# A nanobody against a Shewanella DUF2384 domain

How can a binder cover exposed aromatic and aliphatic side chains while satisfying the polar backbone between them? That is the problem posed by this site, a mix of helices and loops on a DUF2384 domain-containing protein from Shewanella. The binder is a 121-residue nanobody.

Target sequence: MVDVSKSRELLEKAIGQYFSENEKKYIYPLLLNWSGNADNIISWFENEPIPAFGNKTAKSLCGSGQAEQVIEYLKAIESGGFA

Starting nanobody: QVQLVESGGGLVQAGGSLRLSCAASGFTVSGRVAYWYRQAPGKEREWVAAIIGDRDLTRYADSVKGRFTISRDNAKNTVYLQMNSLKPEDTAVYYCNVPVAKGGGTAEHYWGQGTQVTVSA

Backbone model:
Amino acid sequence: MVDVSKSRELLEKAIGQYFSENEKKYIYPLLLNWSGNADNIISWFENEPIPAFGNKTAKSLCGSGQAEQVIEYLKAIESGGFA
Amino acid sequence: QVQLVESGGGLVQAGGSLRLSCAASGFTVSGRVAYWYRQAPGKEREWVAAIIGDRDLTRYADSVKGRFTISRDNAKNTVYLQMNSLKPEDTAVYYCNVPVAKGGGTAEHYWGQGTQVTVSA
């Protein structure tokens, strides 16, 4: 069974540099609800192409100053309950 | 029970316009990502447009920028593609697609059946 606090630590180490503290308060719970396993989230962040952004990964978008776009995308693919 | 149904395709002359609809049932499109893709005969399916999130951020393939507009009507649970200044190279089957997050860090993509658009010279 994966420890949620350990998963949060792994996310922070791998992706934390790309987000503000306020953004993390929103996105970490969302990501961990999407997958309790940080490795799956990190794999998505590093490897999954996003068609709307020219098939760039979330990591690539964050690295070019587009972290806000990644957050909006994450909200939108998770949003069955956002409205 | 989840379903996406495209409509509005047809035969149109170059320079003309069409509006495609993608009606969703079994889930809501409000605040989600919705895509339009197209597939011409003998070609791979290609992304055309996206509408993203509560703020309706829109993005377009370079080949359609300025001519196509994606939108949605949340009350009708429907996504639209307004296509203006159509060219013969826009001829394709057009598909709507909605990715929905699944557990384990993956997304399931829902697809419609497609609607044919034919643009004559």

Numbering runs sequentially along each chain, without an antibody numbering scheme. All structures and binding outcomes here are computed, not measured.

Initially, the nanobody's CDR2 and nearby residues cover target Pro51 to Phe53, CDR1 meets the helix bearing target Tyr73 and Ala76, and CDR3 lies against target Trp34 and Ile77. Each step alters the current lead, at first the starting nanobody, and is compared with it.

## CDR2 and CDR3

Q: Step 1 changes valine 100 to tyrosine and glycine 105 to aspartate. What is the call: keep, cut or indifferent?

A: Cut; predicted binding worsens greatly. In CDR3, Val100 grazes target Ile77, and Gly105 lies lightly against target Trp34, Ser35 and Trp44. The variant has no reliable pose. Either the added ring or the added charge may fit badly.

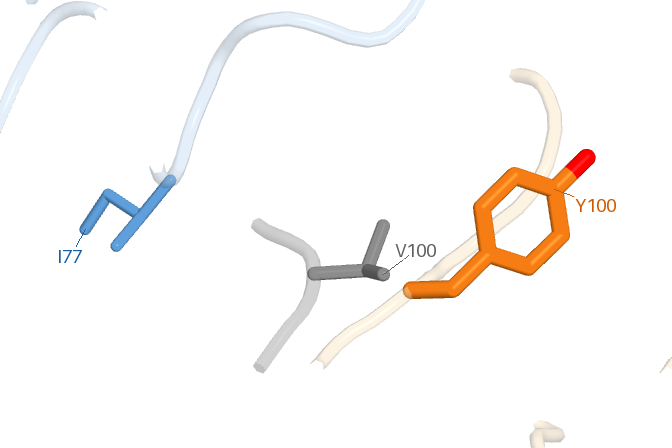
Valine 100 to tyrosine, laid onto the earlier pose near target Ile77, with the old side chain gray, the new one orange and target residues blue. These views use one predicted model apiece and draw its polar contacts as dashes; only those that persist from model to model count as bonds in the text.

Q: Assume step 2 changes isoleucine 52 to asparagine and arginine 59 to valine. Is binding predicted to drop?

A: Yes, steeply. Both original CDR2 residues rest on target Phe53, and Arg59 hydrogen-bonds to the backbone of target Ala52. No dependable pose remains. Asparagine offers less nonpolar surface and valine's side chain cannot donate that bond, so either could be responsible.

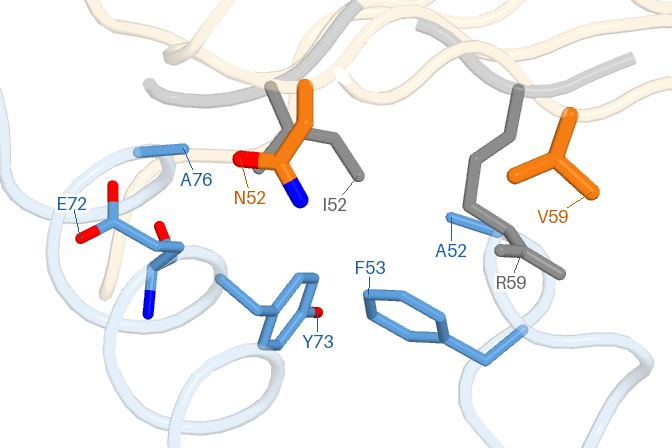
Isoleucine 52 to asparagine and arginine 59 to valine, with target Ala52, Phe53 and Tyr73.

Q: How does step 3, proline 99 to lysine, alter predicted recognition of the target?

A: Recognition worsens. Pro99 only brushes target Ile77, so its contacts hardly explain why the model can no longer place the binder with confidence. Its rigid ring may help shape CDR3.

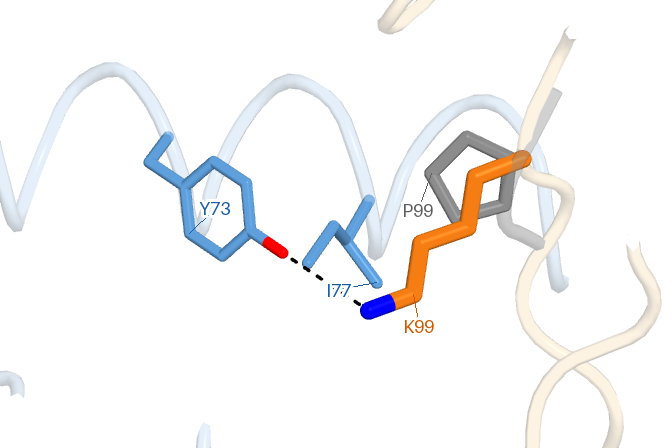
Proline 99 to lysine, with target Tyr73 and Ile77.

Q: How is the computed thermodynamic favourability of binding affected by step 4, lysine 102 to arginine?

A: It is essentially unaffected, and the lead stays. Either CDR3 residue bonds to target Trp34 through its own backbone. Arginine also reaches target Phe82, without evident benefit.

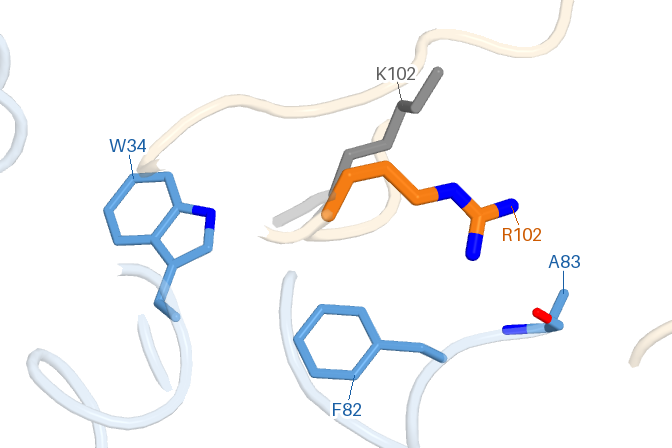
Lysine 102 to arginine, with target Trp34, Phe82 and Ala83.

Q: Does step 5, glycine 53 to phenylalanine, make a better or a worse binder?

A: A much worse one, by prediction. Gly53 in CDR2 just touches target Ala76, and the variant finds no convincing pose. There is probably no room for a ring so near the helix.

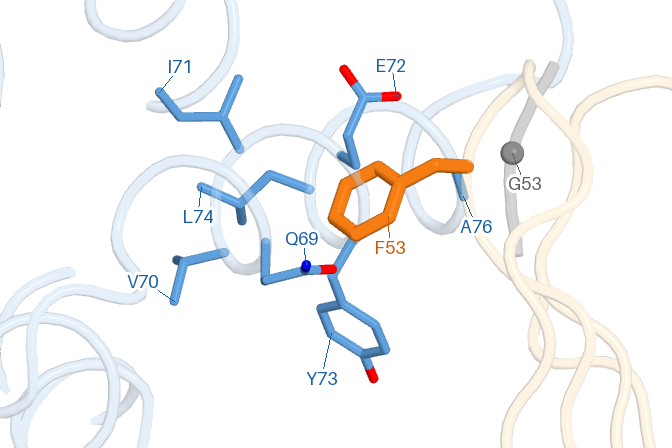
Glycine 53 to phenylalanine, laid onto the earlier pose beside target Glu72, Tyr73 and Ala76.

## The hydrophobic patches and their edges

Q: Keep, cut or indifferent for step 6, alanine 101 to valine with threonine 106 to isoleucine?

A: Cut; modelled binding worsens. Ala101 nestles against target Trp34, Ile77 and Glu78, sharing a backbone hydrogen bond with Ile77, while the backbone of Thr106 bonds to target Trp34. The variant's pose is uncertain. Valine may crowd a snug site, but isoleucine could also contribute.

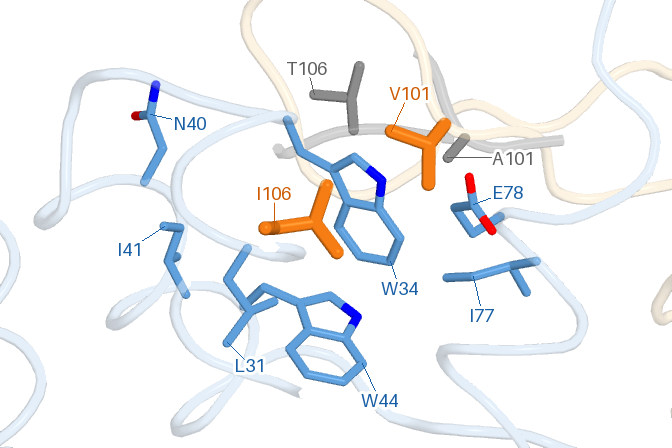
Alanine 101 to valine and threonine 106 to isoleucine, with target Trp34, Trp44 and Ile77.

Q: Suppose step 7 changes leucine 57 to valine. Is binding expected to drop?

A: No, it is predicted to stay about level, so the lead stands. Leu57 in CDR2 skims target Phe53 and Gln69, whereas the shorter valine makes no consistent contact. Those peripheral touches seem dispensable.

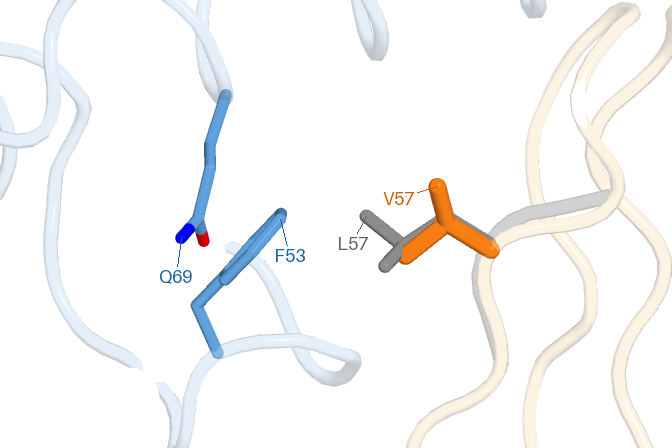
Leucine 57 to valine, with target Phe53 and Gln69.

Q: How does modelled recognition respond to step 8, glycine 31 to proline with alanine 101 to serine?

A: It worsens. Gly31 in CDR1 lightly meets target Ala76 and Ser79, Ala101 sits against target Trp34 and Ile77, and the variant cannot be placed reliably. Proline may strain the loop, or serine's hydroxyl may suit its nonpolar neighbours poorly.

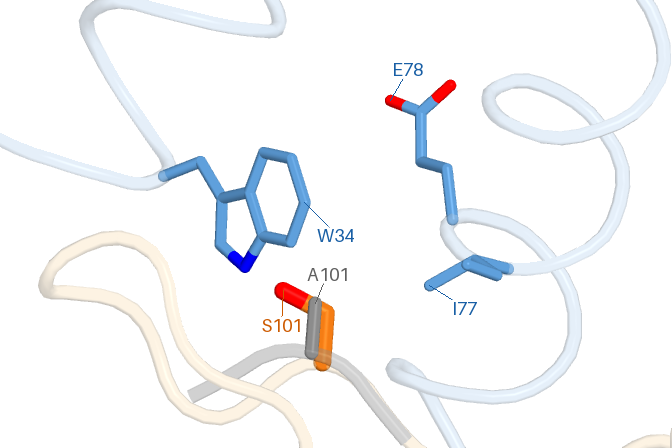
Alanine 101 to serine, with target Trp34, Ile77 and Glu78.

Q: What does step 9, threonine 106 to glutamine, do to the predicted favourability of binding?

A: It changes little, and the lead is retained. Gln106 keeps the backbone bond to target Trp34, which evidently does not require threonine. Binder Arg32 gains a bond to the backbone of target Gly80, without a clear payoff.

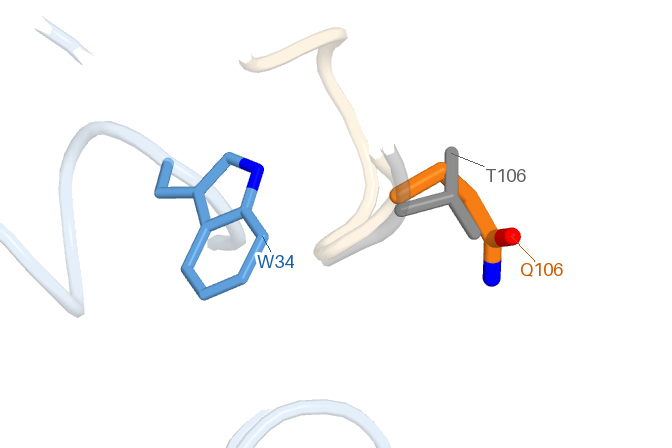
Threonine 106 to glutamine, with target Trp34.

Q: Could you assess whether step 10, tyrosine 35 to phenylalanine with isoleucine 52 to leucine, gives a better or a worse binder?

A: A worse binder is predicted. Tyr35 in CDR1 covers target Pro51 and Ala52, and Ile52 meets target Phe53. Although both substitutions are conservative, the pose becomes unreliable. The missing hydroxyl or the shifted branch might matter.

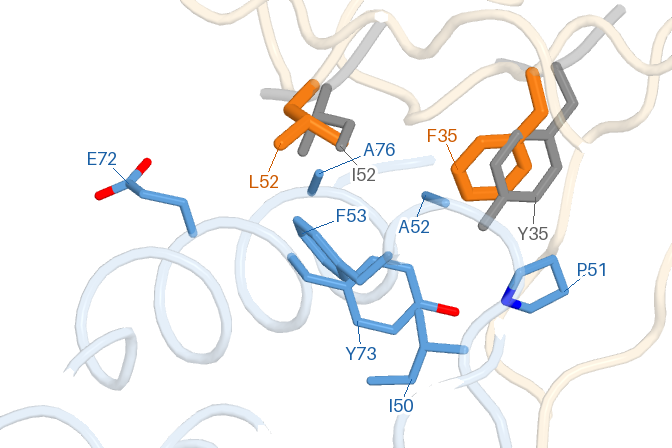
Tyrosine 35 to phenylalanine and isoleucine 52 to leucine, with target Pro51, Ala52 and Phe53.

## Around target Trp34 and the C-terminal loop

Q: What is the call on step 11, glycine 103 to arginine: keep, cut or indifferent?

A: Keep; predicted binding improves, making this the current lead. Gly103 in CDR3 scarcely reaches target Trp34. Arginine, long and rich in hydrogen-bond donors, bonds to both the backbone and side chain of target Asn33 and leans on target Phe82. Binder Arg32 also gains contacts with target Ser79 and Gly80. The gain plausibly comes from engaging both regions.

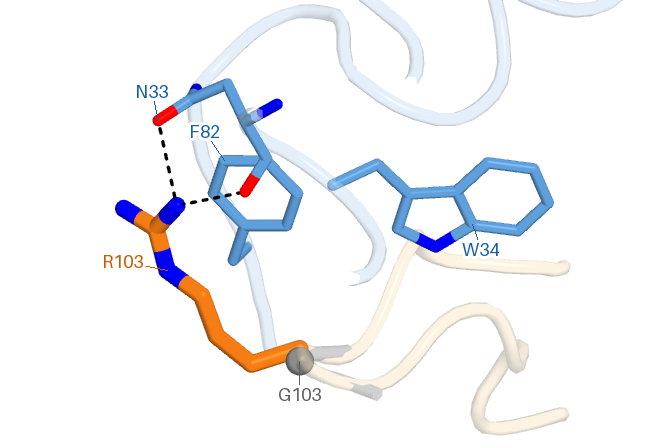
Glycine 103 to arginine, with target Asn33, Trp34 and Phe82.

Q: Assume step 12 changes aspartate 54 to serine and lysine 102 to arginine. Is binding predicted to drop?

A: Yes, it is predicted to fall. Position 54 in CDR2 has no lasting target contact either way. Arg102 keeps the backbone bond to target Trp34 and touches target Ala83, but binder Arg32 loses its hold on target Gly80 and Gly81, which may explain the decline.

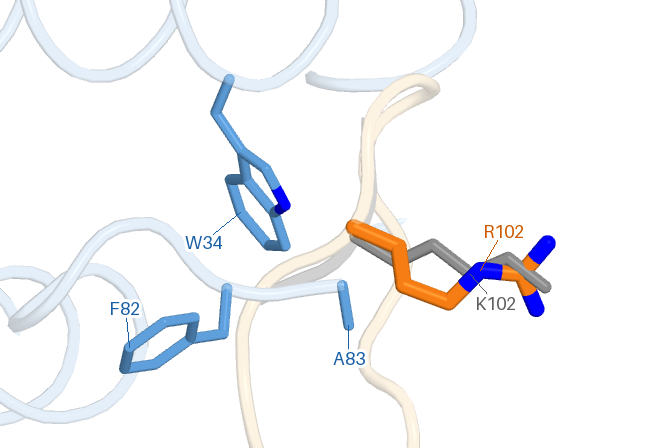
Lysine 102 to arginine, with target Trp34, Phe82 and Ala83.

Q: How does step 13, arginine 103 to glutamine with glycine 105 to asparagine, alter predicted recognition?

A: Recognition worsens sharply. Gln103 gives up target Asn33 and Phe82 and merely grazes target Trp34. Asn105 bonds to target Ser35 and contacts target Asn40, but binder Arg32 lets go of target Ser79 and Gly81. The new polar contacts apparently cannot offset the losses.

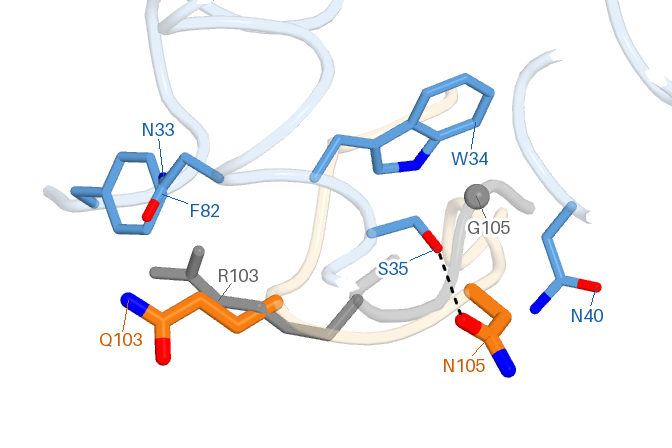
Glycine 105 to asparagine and arginine 103 to glutamine, with target Asn33, Ser35, Asn40 and Phe82.

Q: How is computed favourability affected by step 14, arginine 32 to proline with threonine 106 to glycine?

A: It goes far down. Arg32 in CDR1 bonds to the backbone of target Ser79, Gly80 and Gly81, and Thr106 bonds to target Trp34. No trustworthy pose survives. Proline cannot donate hydrogen bonds and glycine may loosen CDR3; their effects cannot be separated here.

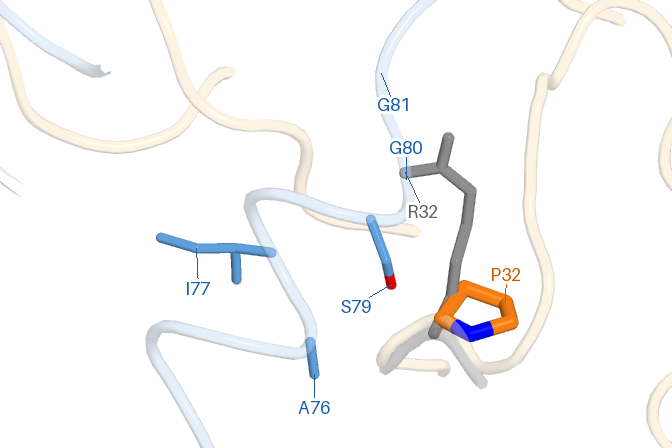
Arginine 32 to proline, with target Ser79, Gly80 and Gly81.

Q: Is the binder better or worse after step 15, threonine 106 to leucine?

A: Worse, the model predicts. Leu106 settles against target Trp44 but loses the backbone bond to target Trp34. Binder Gly105 picks up a bond to that tryptophan, and binder Tyr110 meets target Ala83. Since glutamine preserved the original bond, a large nonpolar side chain may pull the loop out of position.

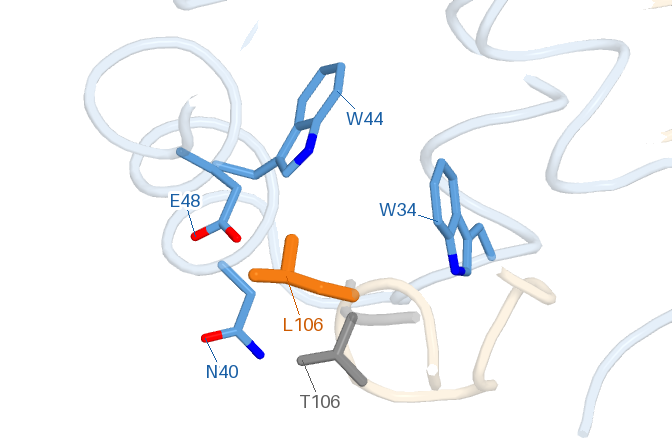
Threonine 106 to leucine, with target Trp34, Asn40 and Trp44.

Q: Keep, cut or indifferent for step 16, lysine 102 to arginine alone?

A: Cut; predicted binding worsens. Arg102 retains the bond to target Trp34 and reaches target Phe82. However, binder Arg103 loses its bond to the backbone of target Asn33, and binder Arg32 and Val100 lose packing on target Gly80 and Ala83, respectively. This substitution was neutral beside Gly103, so the adjacent arginines may compete here.

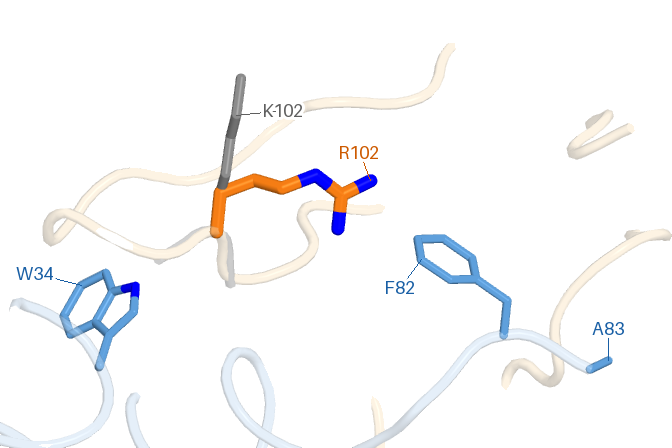
Lysine 102 to arginine, with target Trp34, Phe82 and Ala83.

Q: Suppose step 17 changes arginine 103 to tryptophan and glycine 104 to asparagine. Is binding expected to drop?

A: Yes, a large drop is predicted. Arg103 engages target Asn33 and Phe82, while the backbone of Gly104 bonds to target Trp34 and Asn40. The variant's placement is unresolved. Tryptophan is unlikely to reproduce arginine's bonds, and the close approach at 104 may require glycine.

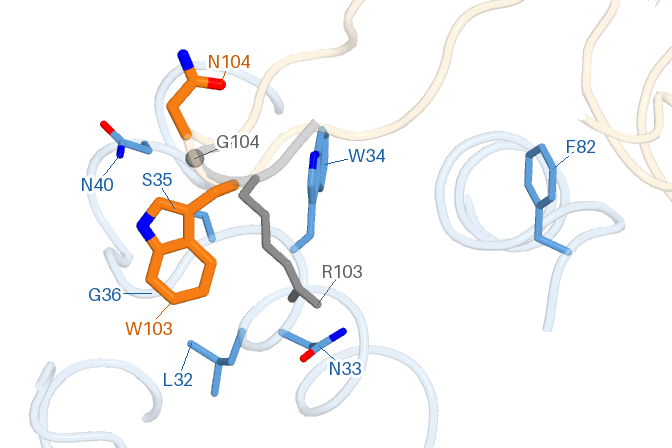
Arginine 103 to tryptophan and glycine 104 to asparagine, with target Asn33, Trp34, Asn40 and Phe82.

Q: How does step 18, serine 30 to proline, alter modelled recognition?

A: Recognition worsens. Either residue only brushes target Ser79, but binder Arg32 loses its bonds to the backbone of target Gly80 and Gly81. Proline probably acts indirectly, by reshaping CDR1.

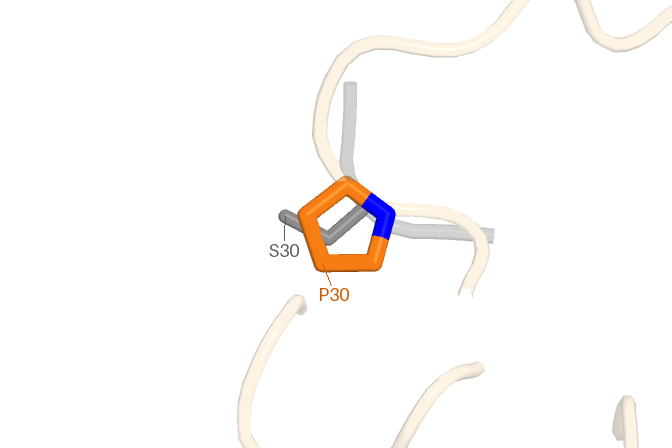
Serine 30 to proline, with no target residue close enough to be drawn.

Q: How is predicted favourability affected by step 19, lysine 102 to arginine with alanine 107 to leucine?

A: It goes up, and this becomes the current lead. Arg102 maintains the backbone bond to target Trp34. Ala107 in CDR3 has no persistent contact, whereas leucine reaches the nonpolar surfaces of target Trp34 and Ile77. Because Arg102 alone worsened the same lead, leucine is the likely source of the gain, though it is never tested alone.

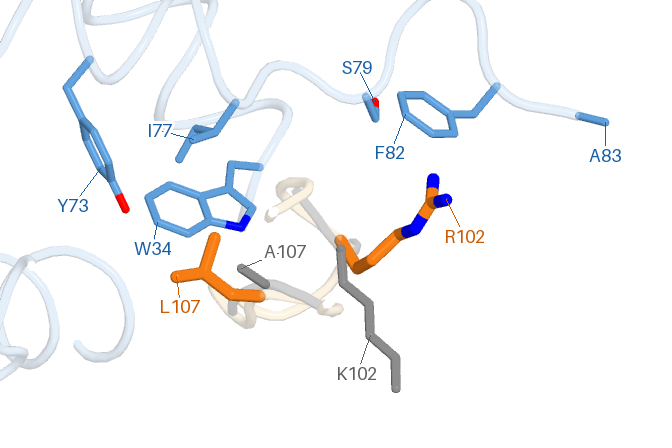
Lysine 102 to arginine and alanine 107 to leucine, with target Trp34, Ile77 and Phe82.

## The whole interface

The best design carries glycine 103 to arginine, lysine 102 to arginine and alanine 107 to leucine. It is predicted to bind far better than the start, with moderate confidence in the modelled interface.

Final nanobody: QVQLVESGGGLVQAGGSLRLSCAASGFTVSGRVAYWYRQAPGKEREWVAAIIGDRDLTRYADSVKGRFTISRDNAKNTVYLQMNSLKPEDTAVYYCNVPVARRGGTLEHYWGQGTQVTVSA

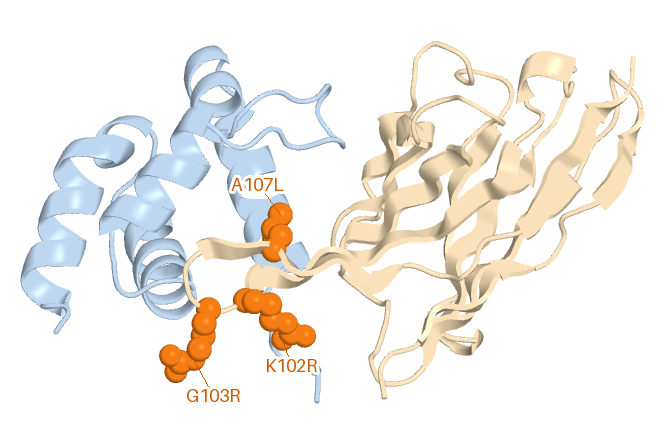
The final complex, with the target pale blue, the binder pale orange and side chains that differ from the start as orange spheres.

Q: What does this target want from a binder?

A: The predictions favour nonpolar cover for target Trp34 and Ile77, supplied by a small Ala101 and a longer Leu107. Binder positions 102 and 104 to 106 hydrogen-bond to target Trp34 through their backbones, with glycines at 104 and 105. A polar threonine or glutamine suits 106.

At target Pro51 to Phe53, the favoured designs keep aromatic Tyr35 and framework Trp47, aliphatic Ala50 and Ile52, and Arg59 as a donor to the target backbone. Binder Val33 covers target Tyr73 and Ala76, and Val100 meets target Phe82.

Long hydrogen-bond donors appear useful at binder positions 32 and 103, though their partners are uncertain. In the final model, Arg32 bonds to the backbone of target Ile77, and Arg103 no longer shows its earlier contacts.

The predictions argue against a bulky ring at binder position 53, lysine in place of Pro99, proline at 30 and leucine at 106. Replacing Ala101, Gly104 or Gly105 also looks risky, although that evidence comes only from paired substitutions.